# A nanobody against a Bacteroidales phospholipase D-like domain-containing protein

Target sequence: MYKRRLKGYASVGYKIQQSDSKDLFGVGQSAIFTGKNYQDSFFADLLNASKSIIISATKLWFAKRVPILELLAELSARGVEVIVFTRQLSDKDKMLLSGVQVNVKEKLSLHASIIDKSVVWYGSVNYLGYNAEDNHTMRIMESSIAEEVIEILYE

Starting nanobody: QVQLQESGGGSVQAGGSLRLSCVASGSSFSDSMMDWYRQAPGKQRELVAGIFPTGFAGYGDFVKGRFTISRDNAKNTVYLQMDSLKPEDTAVYYCAATEFLDEGSYEEYWGHGTQVTVSS

The predicted pose of the binder on its target:
């Protein structure tokens, strides 16, 4: 059974988020990640979600990404609101995202993940799809940015 | 390359049960997502259920708890337990395997199908 991996991820993401949210004007926490190294920190943020997760991914590709599918389903079953925006939704992807609200936007161009309306992942990384090594994403802990990104997604 | 062989189809009365099997030969069963599809005459092929190597599974909306997909990686076999069968379940059932490749692409392999007939 795969118990060890989820626990380790949560502790890393939690410490980073709390230590660096002390200043809104000049020293807000942000970090840049690549398509190869973002996953541990991203999973830690997901594991710590308590209210909502919104993921915008223009193309879905779930290869061997069962851990993220299992996590999203578990969080949704616990009452976390899980919403995915994408351009197209195949029957297989719909089946795999059971319990997750999916909004199809054919002109979607944004890759972002917003956790608890306070942590924003933003960039060229596709959080539910394939990523080249040179894709990147920024992690931003700022509620006002989260609100702006959410407004764009619902336009 | 993956070759797939379905078995277990047949005729039953409504309310009955059948268990389909699909044996895979070739290199990557333990790494592949396995699916069952069905196609009734004159209709489009539809996804019934799918299962990842880890056992995470999903079902089409029409299944409503009547079918269960499972896999035995040691035997390179995927199963579909079909209970509470209805005449609407009459179709050819196909096993499929998805082998995920690097660069965000995939290969699909299909079995030849097995007939399921449910009479009133």
């Amino acid at each position: 059974m795969y118990k060890r991996r989820l626990k380790g991820y949560a502790s890393v993401g939690y410490k980073i988020q709390q230590s660096d949210s002390k200043d809104l004007f000049g020293v807000g926490q942000s970090a840049i990640f690549t398509g190869k190294n973002y996953q541990d920190s991203f999973f830690a943020d997901l594991l710590n979600a308590s209210k909502s997760i919104i993921i915008s991914a223009t193309k879905l590709w779930f290869a061997k990404r069962v851990p993220i599918l299992e996590l999203l389903a578990e969080l949704s079953a616990r009452g976390v609101e899980v919403i995915v925006f994408t351009r197209q939704l195949s029957d297989k992807d719909k089946m795999l995202l059971s319990g997750v609200q999916v909004n199809v936007k054919e002109k979607l161009s944004l890759h972002a993940s917003i956790i608890d309306k306070s942590v924003v992942w933003y960039g060229s990384v596709n959080y539910l799809g394939y990523n080249a090594e040179d894709n990147h994403t920024m992690r931003i802990m700022e509620s006002s940015i989260a609100e702006e990104v959410i407004e764009i997604l619902y336009e | 390359q993956v070759q797939l062989q379905e078995s277990g189809g047949g005729s039953v009365q409504a309310g009955g049960s059948l268990r389909l099997s699909c044996v895979a030969s070739g290199s990557s069963f333990s790494d592949s997502m396995m699916d069952w599809y069905r196609q009734a005459p004159g209709k489009q092929r539809e996804l019934v259920a799918g299962i990842f190597p880890t056992g995470f599974a999903g079902y089409g909306d029409f299944v409503k708890g009547r079918f269960t997909i499972s896999r035995d990686n040691a035997k390179n076999t995927v199963y579909l337990q079909m209970d509470s069968l209805k005449p609407e379940d009459t179709a050819v059932y196909y096993c499929a395997a998805t082998e995920f490749l690097d660069e965000g692409s995939y290969e699909e392999y299909w079995g030849h199908g097995t007939q399921v007939t449910v009479s009133s």

The site on this phospholipase D-like protein centres on a hydrophobic patch formed by helical residues V66, L69 and L96, bordered by K92, M95 and a loop carrying W61 and A63. The starting binder covers the patch with F52 and F56 of CDR2, pairs D35 of CDR1 with target K92, and rests F100 of CDR3 against the loop.

All structures and binding outcomes here are computed predictions, not measurements. Residues are numbered sequentially along each chain, not by an antibody scheme. Each substitution is made in the parent, the best binder so far.

1. The F52N, T54R variant is predicted to engage the target less strongly than the parent. In the parent's CDR2, F52 lies against target A63, V66, L69 and L96, while T54 only grazes target V66 and E70. The variant has no reliable pose. A small polar amide probably suits this patch poorly, but the two substitutions cannot be judged apart.

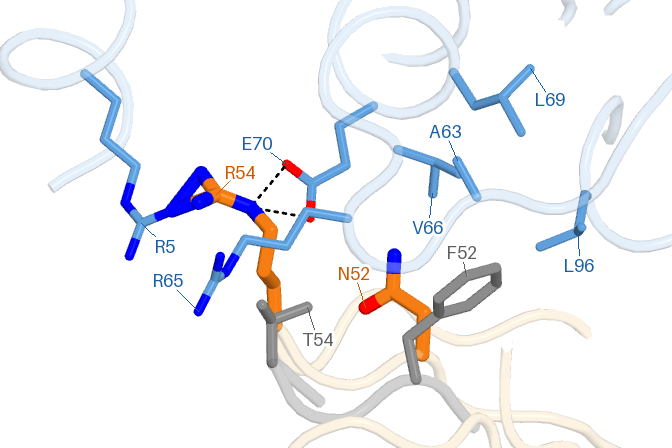
F52N and T54R near target A63, V66, L69, E70 and L96, with old side chains gray, new ones orange and target residues blue. In every panel, a dashed line is a polar contact in that particular model; the discussion ignores those that don't recur across predictions.

2. Carrying D31Y and G50F, the binder is expected to bind worse than the parent. D31 in CDR1 forms a salt bridge with target K64, and G50 in CDR2 just reaches target M95. The variant cannot be placed with confidence, so either the lost charge or the added bulk could be responsible.

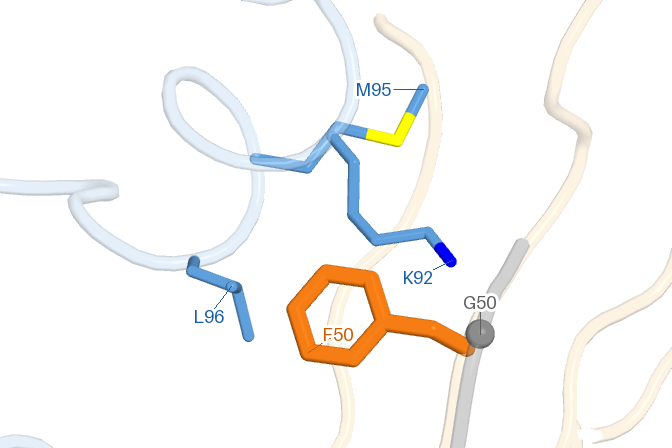
G50F beside target K92, M95 and L96.

3. Together, Y59L and E103D strengthen the predicted interaction, and both pass into the new parent. Before and after, position 59 in CDR2 only brushes target M95, as position 103 in CDR3 does target Y130. Neighbouring binder residue D102 gains a backbone hydrogen bond to Y130. CDR3 may be settling differently, but neither substitution can be credited alone.

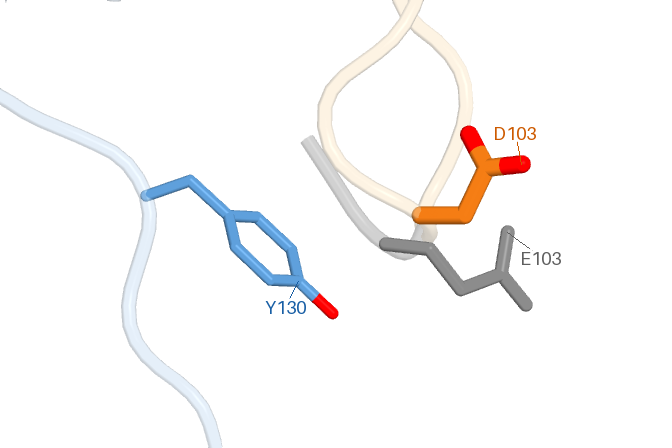
E103D beside target Y130.

4. What F56L does to modelled binding is reduce it sharply. The parent's CDR2 ring spans target V66, L69, E70 and L96, whereas the variant finds no dependable pose. Since leucine is also hydrophobic, the position appears to need the reach or flat face of phenylalanine.

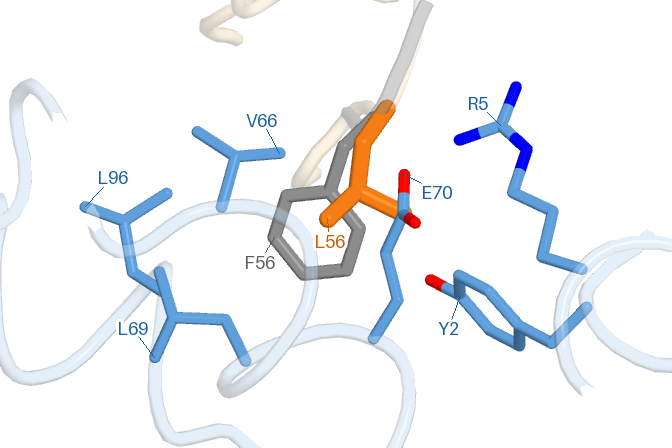
F56L laid onto the parent's pose, with target V66, L69, E70 and L96.

5. The verdict on Y106E is greatly improved predicted binding, and the substitution is carried forward. This CDR3 tyrosine has no lasting contact with the target, while glutamate both lies against target W61 and hydrogen-bonds to it. A carboxylate is a good acceptor for the indole NH of tryptophan, which plausibly explains the gain.

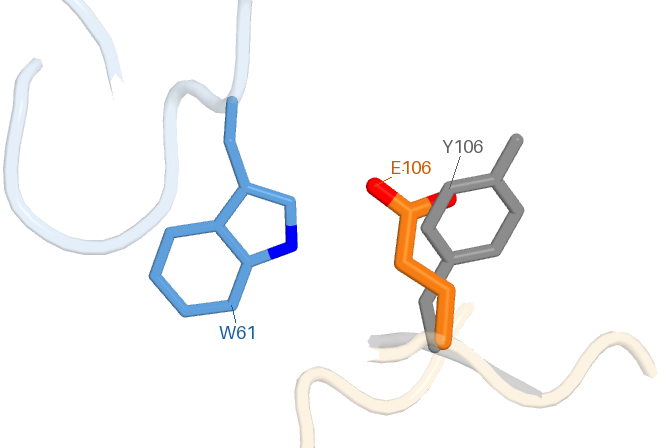
Y106E beside target W61, with the old binder laid onto the new pose.

6. The F52I variant is computed to engage the target far less strongly than the parent. F52 now contacts target F62, V66 and L96, of which isoleucine keeps only L96. The binder shifts, parting its F56 from target V66 and ending the packing of its E106 against target W61. New contacts, from binder T54 to V66 and binder E108 to target K92, do not compensate. A branched aliphatic group seems unable to seat the binder as the ring does.

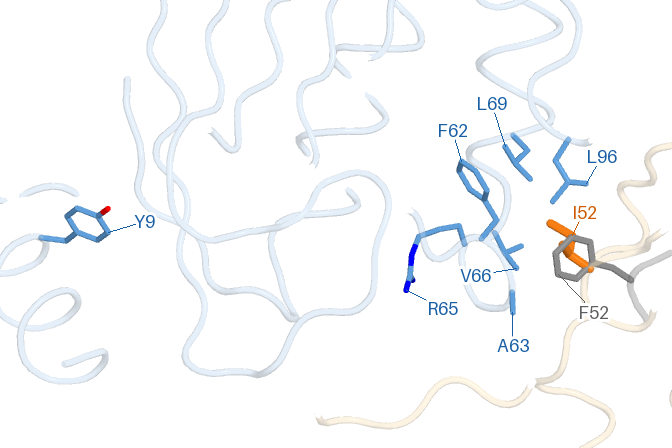
F52I among target F62, V66, L69 and L96.

7. With D35G and F52K, the binder is predicted to bind far worse than the parent. The substitutions remove both the carboxylate paired with target K92 and the ring lying on target F62, V66 and L96, and no trustworthy pose emerges. Burying a lysine there is probably costly, though its share of the loss is unknown.

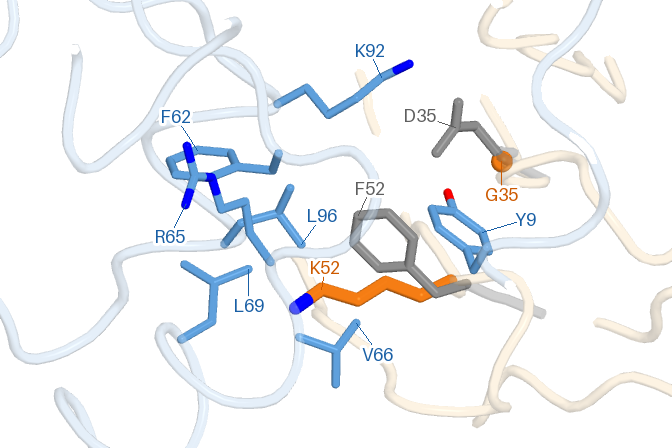
D35G and F52K laid onto the parent's pose, with target F62, V66, K92 and L96.

8. F100L greatly weakens the modelled interaction. In the parent, this CDR3 ring nestles against target L6, W61 and A63, and its backbone hydrogen-bonds to that of L6. Leucine keeps W61 and A63 and reaches target K64, but loses L6. The pose moves, and binder E106 no longer packs against W61. The ring may therefore hold CDR3 in register across both target loops.

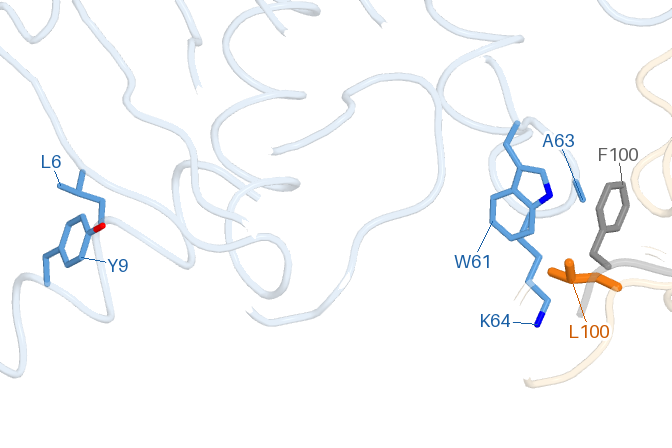
F100L among target L6, W61, A63 and K64.

9. The effect of D102W on predicted binding is to reduce it. D102 in CDR3 rests against target R4, and their backbones share a hydrogen bond. Tryptophan loses both interactions, keeping only the backbone bond to target Y130. Its bulk may prevent the main chains from approaching closely.

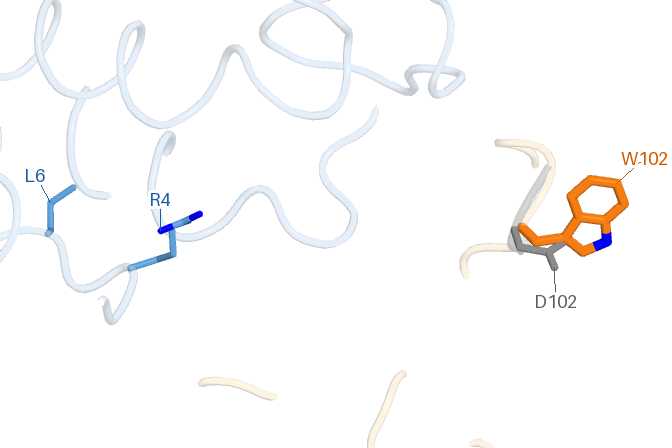
D102W beside target R4 and L6.

10. For D31H with G58F, the result is poorer computed binding. Binder D31, by now only skimming target L6 and K7, gives way to a histidine with no stable contact. In CDR2, G58 scarcely meets target M95, whereas phenylalanine presses on K92, M95 and L96. The binder moves, however: its M33 and F56 leave target L96, and its framework L47 leaves target D91. The new ring may displace better contacts than it makes, although D31H could contribute.

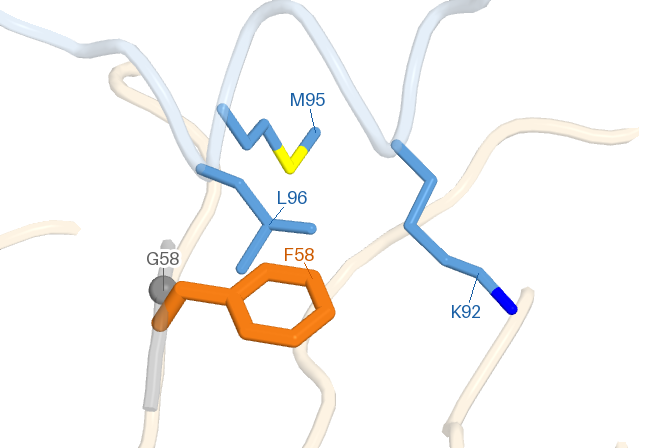
G58F against target K92, M95 and L96.

11. The L101W variant is predicted to engage the target more strongly than the parent, and replaces it. Leucine at this CDR3 position contacts target K3 and R4, and tryptophan extends the coverage to R5. Binder D31 also gains packing against target K7, and binder E107 a salt bridge with K3. A broad indole is a good partner for long, positively charged side chains, which likely helps here.

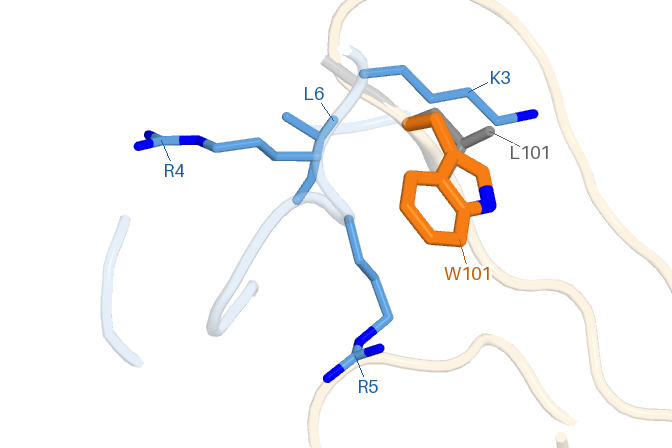
L101W alongside target K3, R4, R5 and L6.

12. Carrying W101G, the binder is expected to bind far worse than the parent. Glycine gives up target K3, R4 and R5 and makes only glancing contact with target W61. Binder D31 loses its hold on target K7 and G8, and binder E99 on R5. The order of tryptophan, then leucine, then apparently glycine suggests that side-chain surface matters, and glycine may also loosen CDR3.

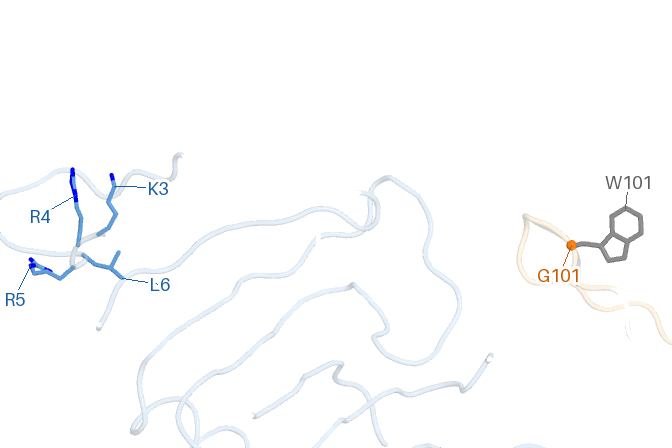
W101G alongside target K3, R4, R5 and L6.

13. D35Y weakens the predicted interaction. Tyrosine still touches target K92, but packing replaces the salt bridge, and binder M33 loses contact with that lysine. Binder E108 forms its own bridge to K92 without making good the loss. A compact acid appears the better partner from position 35.

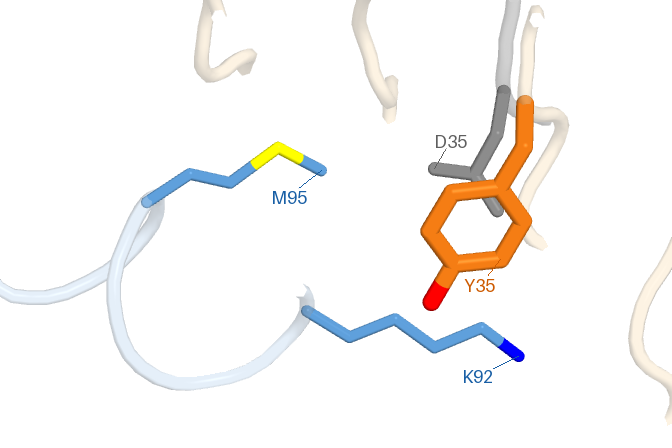
D35Y beside target K92 and M95.

14. What G104W does to modelled binding is reduce it severely. This CDR3 glycine lightly touches target W61 and Y130. Tryptophan leans on Y130, but the binder changes position: its F52 gains target L69, while its D31 loses target K7 and G8 and its L47 loses target D91. The loop probably needs glycine's small size or backbone freedom.

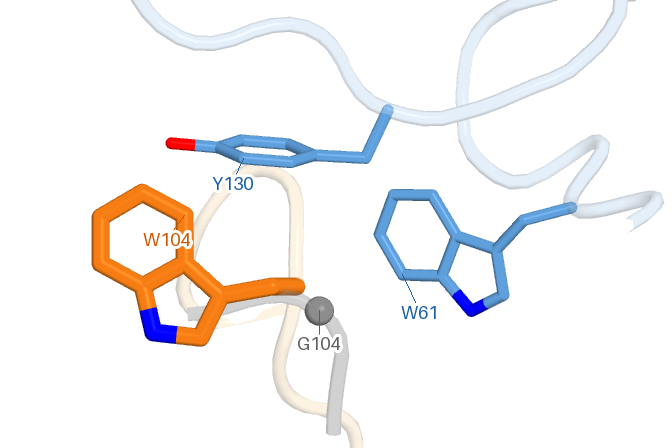
G104W near target W61 and Y130.

15. The outcome for E107W is poorer predicted binding. The CDR3 glutamate forms a salt bridge with target K3, which tryptophan hardly reaches. Binder D103 takes over that pairing and binder E108 bridges to target K92, so the contacts do not fully explain the loss. The placement of the charge may matter.

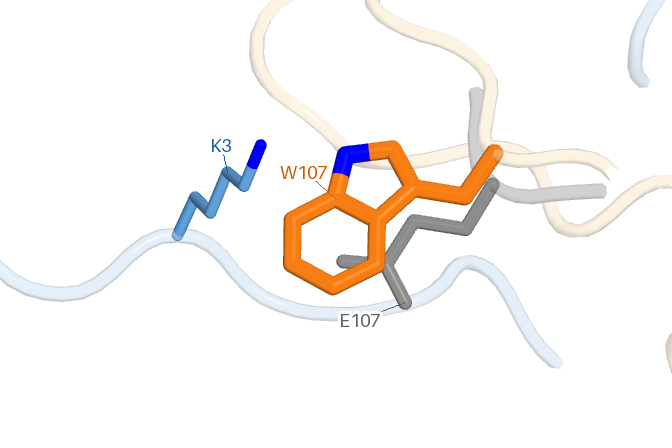
E107W beside target K3.

16. The F52Y variant is computed to engage the target less strongly than the parent. Tyrosine preserves the packing on target F62, V66 and L96 and adds a hydrogen bond to the F62 backbone. That bond may not repay the cost of stripping water from the hydroxyl. The loss is milder than with isoleucine, consistent with a site that prefers a nonpolar aromatic ring.

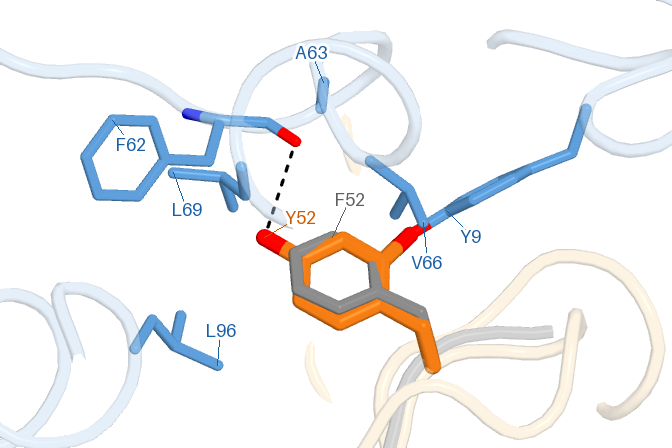
F52Y among target F62, V66, L69 and L96.

The best design is the parent established in round 11. It carries Y59L, L101W, E103D and Y106E, has a confidently modelled interface, and is predicted to bind far better than the starting nanobody.

Final sequence: QVQLQESGGGSVQAGGSLRLSCVASGSSFSDSMMDWYRQAPGKQRELVAGIFPTGFAGLGDFVKGRFTISRDNAKNTVYLQMDSLKPEDTAVYYCAATEFWDDGSEEEYWGHGTQVTVSS

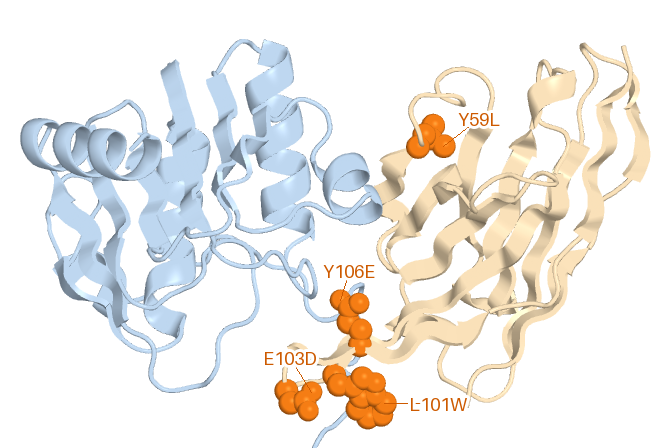
The whole final complex, with the target pale blue, the binder pale orange and side chains that differ from the start as orange spheres.

On the target's hydrophobic patch, the predictions favor phenylalanine at binder positions 52 and 56, with aspartate at 35 to pair with target K92. In CDR3 they favor F100 between target L6 and W61, tryptophan at 101 along the basic stretch from target K3 to R5, and glycine at 104. They also favor acids in particular places: D102 against target R4, E106 at target W61 and E107 at target K3. Binder L59 and D103 are supported only as a pair.

The predictions disfavor exchanging the binder's interface phenylalanines for aliphatic or more polar residues, stripping the side chain from 101, and putting bulky aromatics at 35, 102, 104 or 107. An added contact is most promising when it leaves the existing pose and packing intact.